Nanobody variants against a ribonuclease P protein

Our target is the ribonuclease P protein component from Peptostreptococcaceae: MDFEMLKKDKEFKYLYSRGKSFANKKLVMYYTYTKSDVPKIGISVSKKVGKAITRNYLRRIIKENLRNRQDLKKNINMIIIVRVGADDLDYRSMGKSLSHLFNKCKLTVNNKGDE

The binder is a nanobody, and it starts from this sequence: EVQLVESGGGLVQPGGSLRLSCAASGRPFYSYATAWYRQAPGKGRELVAGISVIGRTSYADSVKGRFTISRDNAKNTLYLQMNSLRPEDTAVYYCVASQYAHVRGKLIEPEGEPYWGQGTLVTVSS

In silico complex, binder last:
């Protein structure tokens, strides 16, 4: 799906200070509903997760998973935080972990109902 | 499942200090937003301090500058350092944990179906 990157410090601070959050074993998500129909997505991978090559790989497969799905609500901004111990994720397992976050937080669009 | 056990409560004089501990078992704390709540006699529970999953802290105005929340993920333990204690701090203190949280104003609030400890009594009296 189409989305913009969260890049400004104030946009991250807003989500951290006003957002809802949910965590699973590999990821943390902060999110908020917006009046926009273009999602803004931030990705945070701390140096504790691994070397720069590993961190850049993890950022890339998150972006690719989000680009390749069409079922995410558009009126949201979010931050995806990769946790220490998540350096073993690949494209498919990242997709499963992201889907777990989105399903638990009801951020997916139901294809059977135009909701 | 997460099980939470508080300790460190007791009787202390005004101006004194106590350190509360909350030991978690069953699941590691690193997946959980955690907080301390308290309930004074005859009153409702109130949020005192919280830590998000990523380590951001928050405090109720009534304790800011006097209380410090901290978490040791390796020991699976949440702490509350309470300094400059006042009689109005007398309450049962509860440890709370949830994978869901919401920041409301300044306070990080565990949400969903959070786990609660049994509580530890703090009495501040001369």
């Amino acid at each position: 799906m189409d989305f913009e990157m969260l890049k400004k410090d104030k946009e991250f601070k807003y989500l951290y200070s006003r957002g809802k959050s949910f965590a699973n074993k590999k990821l943390v998500m902060y999110y908020t509903y917006t009046k926009s129909d273009v999602p803004k997505i931030g990705i945070s991978v701390s140096k504790k997760v691994g070397k720069a090559i590993t961190r850049n790989y993890l950022r890339r497969i998150i972006k690719e998973n989000l680009r390749n799905r069409q079922d995410l609500k558009k009126n949201i901004n979010m931050i995806i935080i990769v946790r220490v111990g998540a350096d073993d994720l690949d494209y498919r397992s990242m997709g499963k972990s992201l889907s777990h976050l989105f399903n638990k937080c009801k951020l997916t669009v139901n294809n059977k109902g135009d909701e | 499942e997460v099980q939470l056990v508080e300790s460190g409560g007791g009787l202390v004089q005004p101006g004194g200090s106590l350190r509360l501990s909350c030991a978690a078992s069953g699941r590691p704390f690193y997946s959980y937003a955690t907080a301390w709540y308290r309930q004074a006699p005859g009153k409702g529970r109130e949020l005192v301090a919280g830590i998000s999953v990523i380590g951001r802290t928050s405090y109720a105005d009534s304790v800011k500058g006097r209380f410090t929340i901290s978490r040791d993920n390796a020991k699976n333990t949440l702490y509350l350092q309470m300094n400059s204690l006042r009689p109005e701090d007398t309450a049962v203190y509860y440890c709370v944990a949830s994978q869901y949280a919401h920041v409301r104003g300044k306070l990080i609030e565990p949400e969903g179906e959070p786990y609660w400890g049994q509580g530890t009594l703090v009495t501040v009296s001369s």

The site centres on a target strand running from Lys20 to Ala23. Around it lie the target's helical Tyr16, Ser17, Arg18 and Lys104, its strand residues Val28, Tyr30 and Ile81, and its loop residues Gly19, Asn24, Lys25 and Arg83. The binder's CDR3 loop follows the central strand, CDR2 sits by target Tyr16 and Tyr30, and CDR1 meets target Arg83.

Numbering is sequential along each chain, with no antibody scheme. However plausible they look, the structures and binding effects here are all computed, not measured.

Trial 1 makes S31V in CDR1, and predicted binding is improved. The serine hydrogen-bonds to target Arg83, whereas valine only grazes that residue and target Ala23. Losing a hydrogen bond does not explain a gain, so the cause is unclear. Val31 enters the running best.

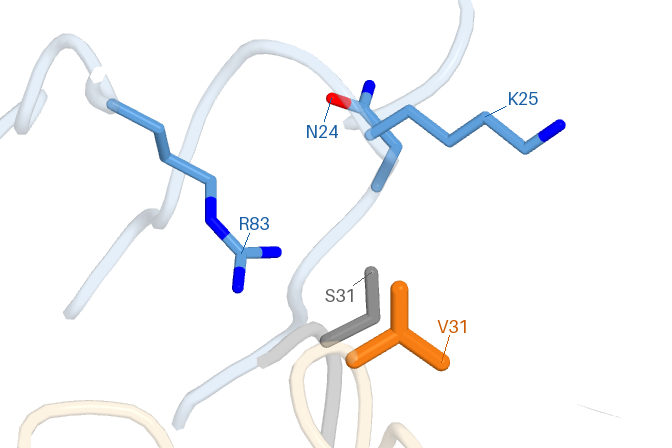
S31V, with the old side chain in gray, the new one in orange, and target Asn24, Lys25 and Arg83 in blue. Each close-up shows one of several predicted models, with close polar atoms joined by dashes; the discussion ignores those that don't recur across predictions.

Trial 2 pairs P28T with Y30S, and the result is expected to be a stronger binder. Neither proline nor threonine at binder position 28 has a lasting target contact. At position 30, the tyrosine's packing against target Arg83 disappears, but the backbone hydrogen bond survives. The ring seems dispensable, though we cannot credit either edit alone. Both carry forward.

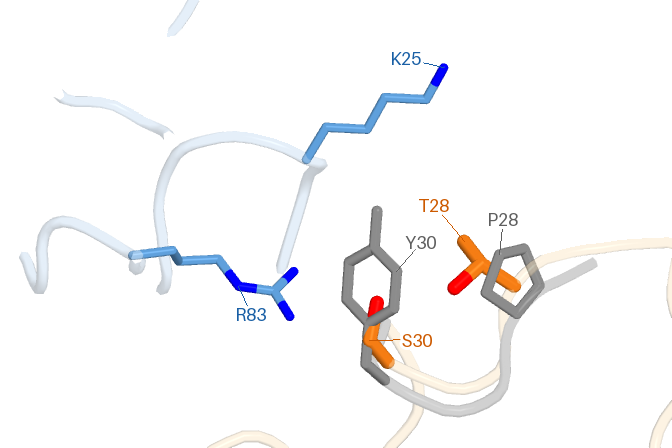
P28T and Y30S, with target Lys25 and Arg83.

In trial 3, I54Y and R56G change CDR2, and predicted affinity falls sharply. Binder Ile54 nestles against target Val28, Tyr30 and Ile81, while tyrosine reaches only Ile81. Glycine gives up the arginine's contact with target Tyr16. A bulky ring may fit this hydrophobic patch poorly, but either edit could be responsible, and neither is kept.

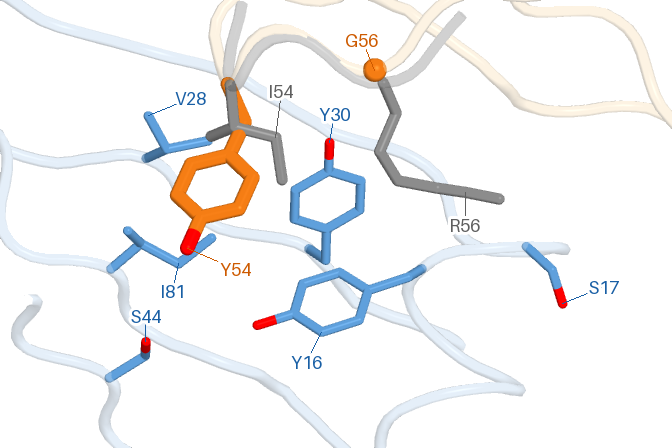
I54Y and R56G, with target Tyr16, Val28, Tyr30 and Ile81.

Trial 4 brings Q99R and Y100E to CDR3, and the design is predicted to bind far worse. In the running best, Gln99 and Tyr100 both lean on target Phe22, and they hydrogen-bond to the target backbone at Ala23 and Lys104, respectively. The variant cannot be placed reliably on the target, so its contacts are unknown. We drop both edits.

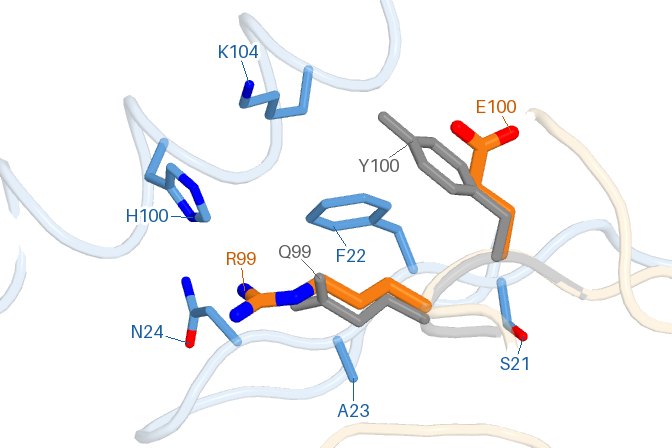
Q99R and Y100E, near target Phe22, Ala23 and Lys104.

Trial 5 combines Q99T, H102Y and V103N, and predicted binding is greatly reduced. Besides Gln99, this replaces binder His102, which lies against target Lys20 and hydrogen-bonds to the backbone of target Arg18. It also replaces binder Val103, which touches target Ser17 and pairs backbones with target Gly19. No dependable bound structure emerges to show which change matters, and the running best stands.

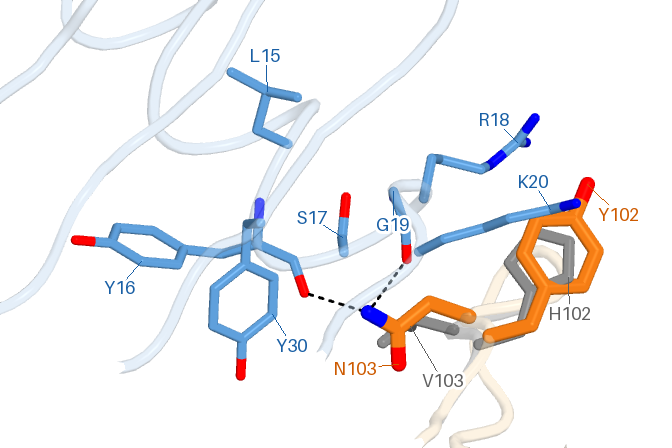
H102Y and V103N, with target Ser17, Arg18, Gly19 and Lys20.

Trial 6 is V103L alone, which is computed to be strongly unfavorable. Leucine still meets target Ser17, but the backbone hydrogen bond to target Gly19 is gone, as is the bond from binder His102 to target Arg18. The longer side chain probably pushes this stretch of loop out of position, so one extra carbon also costs a neighbour its bond. Valine stays.

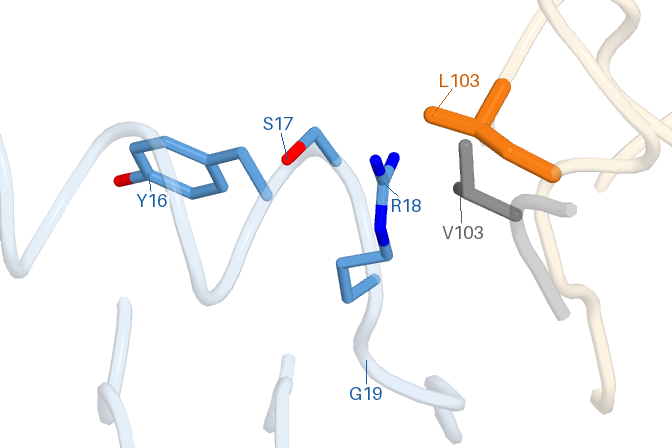
V103L, beside target Ser17, Arg18 and Gly19.

With R56K in trial 7, predicted binding is essentially unchanged. Arginine rests on target Tyr16, while lysine keeps the positive charge and only brushes the ring. That suggests the arginine's close contact contributes little. The running best retains Arg56.

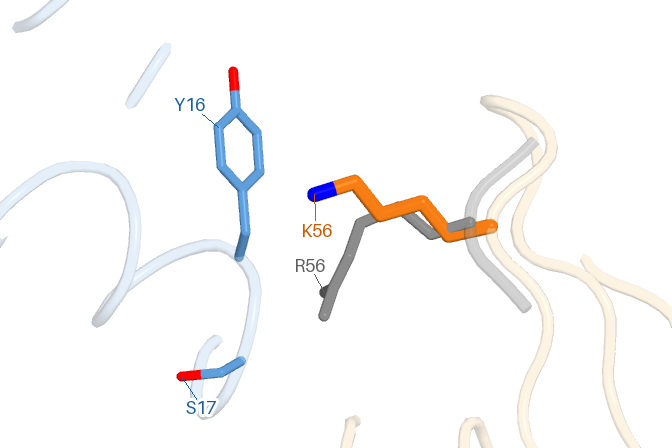
R56K, beside target Tyr16 and Ser17.

Trial 8 takes Q99R by itself, and this is expected to be a much weaker binder. Arginine preserves the packing against target Phe22 and the backbone pairing with target Ala23. What it loses is the hydrogen bond from the glutamine side chain to that alanine's backbone. A neutral amide seems to suit this spot far better than a long, charged group, and the edit is set aside.

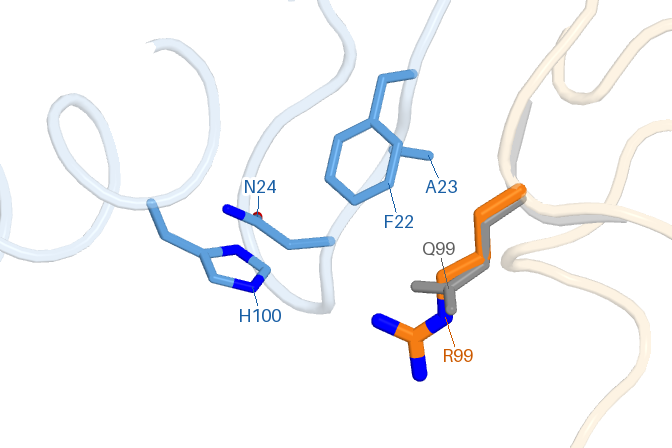
Q99R, with target Phe22, Ala23 and Asn24.

Trial 9 makes K106G in CDR3, and predicted affinity rises. Neither residue is in sustained contact with the target, so the interface offers no explanation. Glycine might ease the loop's shape, or shedding a positive charge might help against such a basic target. Gly106 joins the running best.

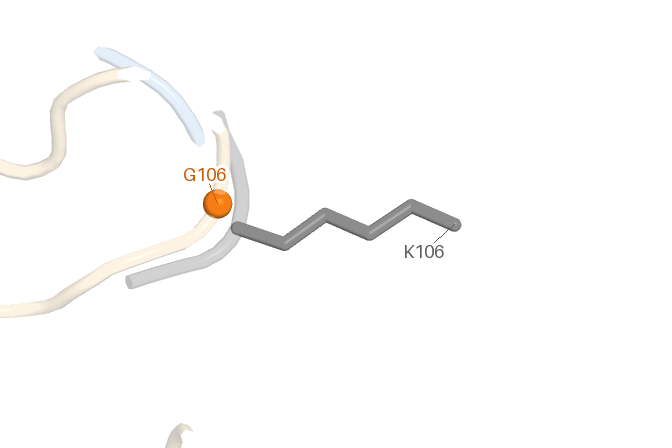
K106G, with no target residue near enough to draw.

In trial 10, the edit is H102E, and the variant is predicted to bind worse. Glutamate still lies against target Lys20 and even forms a salt bridge with it, but the histidine's hydrogen bond to the backbone of target Arg18 is lost. Surface salt bridges compete with water, and this one apparently cannot cover the loss. We keep histidine.

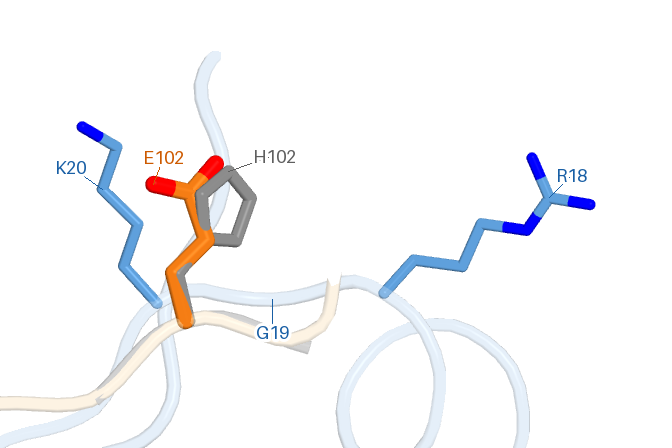
H102E, with target Arg18, Gly19 and Lys20.

Trial 11 groups I54Y, A101T and V103W, and predicted affinity falls steeply. Beforehand, binder Ile54 sits among target Tyr16, Val28, Tyr30 and Ile81, while binder Ala101 and Val103 pair backbones with target Ser21 and Gly19. Every replacement is larger, so crowding is plausible, but the modelled complex is too uncertain to show it. None is retained.

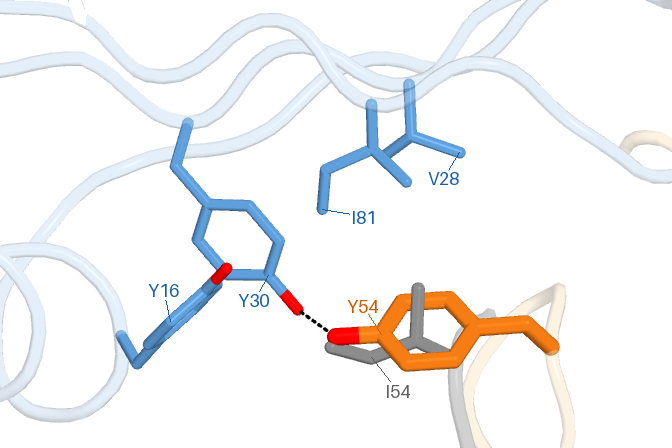
I54Y, among target Tyr16, Val28, Tyr30 and Ile81.

Trial 12, V103T, leaves predicted binding about the same. Threonine loses the valine's contact with target Arg18, yet holds on to target Ser17 and the backbone bond with target Gly19. Unlike leucine, it shares valine's size and branches next to the backbone, so shape appears to matter more here than polarity. The running best keeps valine.

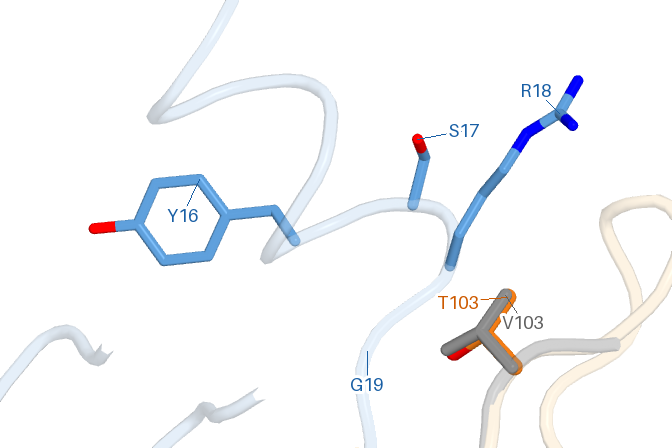
V103T, beside target Ser17, Arg18 and Gly19.

Trial 13 makes V31I, Q99Y and H102Y, a set computed to be highly unfavorable. In the running best, Val31 now touches target Lys25, while the Gln99 and His102 side chains hydrogen-bond to the target backbone. Tyrosines may be unable to reproduce those bonds, but without a trustworthy structure we cannot assign blame. All three edits are discarded.

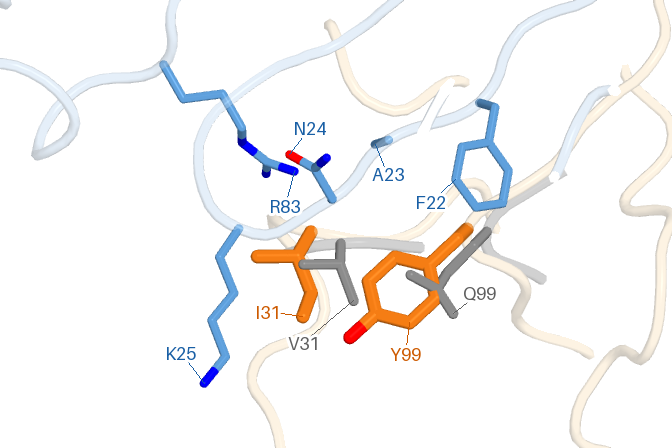
V31I and Q99Y, with target Phe22, Ala23, Lys25 and Arg83.

Trial 14 makes V31I, T34L and R56I, and the design is predicted to bind better. Binder Ile31 reaches target Asn24 as well as Lys25, and binder Ile56 takes over the arginine's contact with target Tyr16. Binder position 34 has no lasting target contact before or after. Elsewhere, binder Ser30 gains a hydrogen bond to target Arg83, while binder Ile54 loses touch with target Val28. A snugger CDR1 may contribute, although no edit is tested alone. All three carry forward.

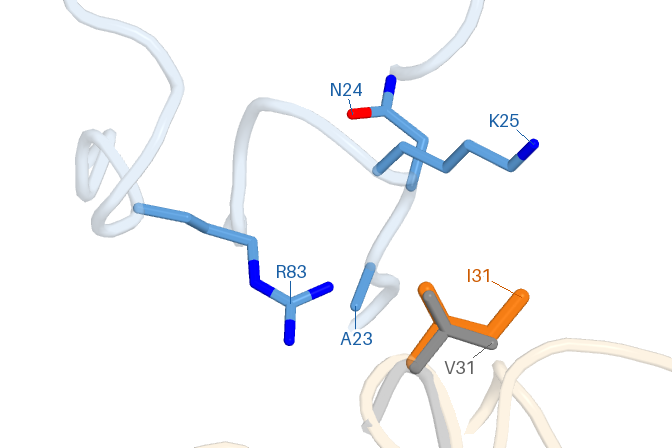
V31I, with target Asn24, Lys25 and Arg83.

With Y100Q in trial 15, predicted binding is reduced. The tyrosine lies against target Phe22 and Lys104 and hydrogen-bonds to that lysine's backbone, whereas glutamine merely skims target Ser21 and Phe22. Tyrosine probably suits the site because it offers both a broad ring and a hydroxyl at its tip. It stays in place.

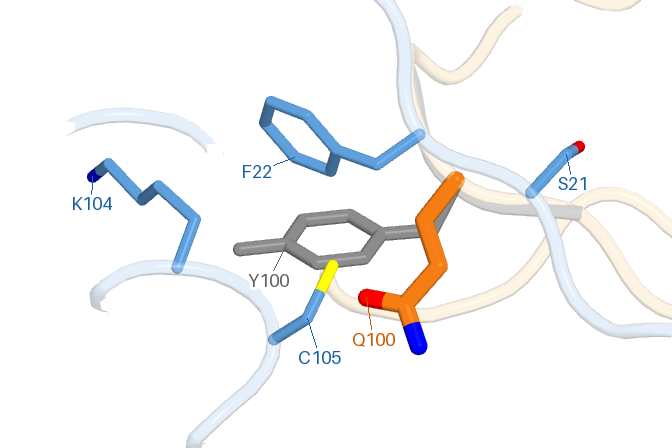
Y100Q, with target Ser21, Phe22 and Lys104.

The best design overall comes from trial 14. It differs from the start by P28T, Y30S, S31I, T34L, R56I and K106G, its interface is modelled with confidence, and it is expected to be a much stronger binder.

Here is its sequence: EVQLVESGGGLVQPGGSLRLSCAASGRTFSIYALAWYRQAPGKGRELVAGISVIGITSYADSVKGRFTISRDNAKNTLYLQMNSLRPEDTAVYYCVASQYAHVRGGLIEPEGEPYWGQGTLVTVSS

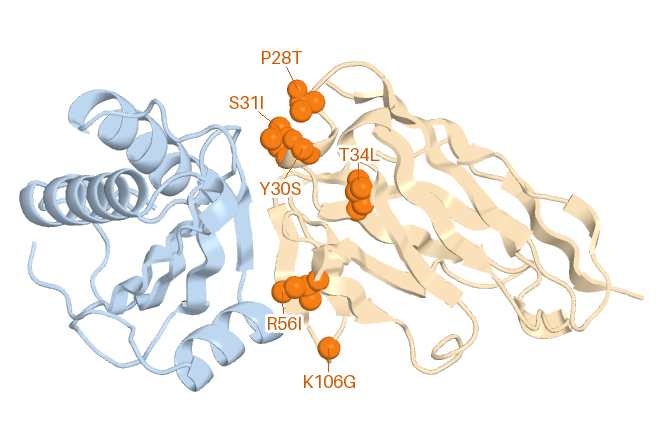
The whole final complex, with the target in pale blue, the binder in pale orange, and side chains that differ from the start as orange spheres.

So what does this target want from a binder? The predictions favor a CDR3 whose backbone at positions 99, 101 and 103 pairs with target Ala23, Ser21 and Gly19. Along that stretch of binder, they favor glutamine at 99 and histidine at 102 for hydrogen bonds to the target backbone, tyrosine at 100 against target Phe22, and a compact branched residue, valine or threonine, at 103.

The evidence elsewhere comes mostly from grouped edits and is less certain. It favors binder isoleucines at 54 on the hydrophobic patch, at 56 against target Tyr16, and at 31 beside target Lys25, with serine at 30 bonding to target Arg83. Away from the contacts, glycine at binder position 106 is favored over lysine.

The predictions argue against arginine at binder position 99, glutamine at 100, glutamate at 102 and leucine at 103, and more tentatively against large aromatic replacements at 54, 99, 102 and 103. Above all, they favor keeping the hydrogen bonds between CDR3 and the target's backbone intact.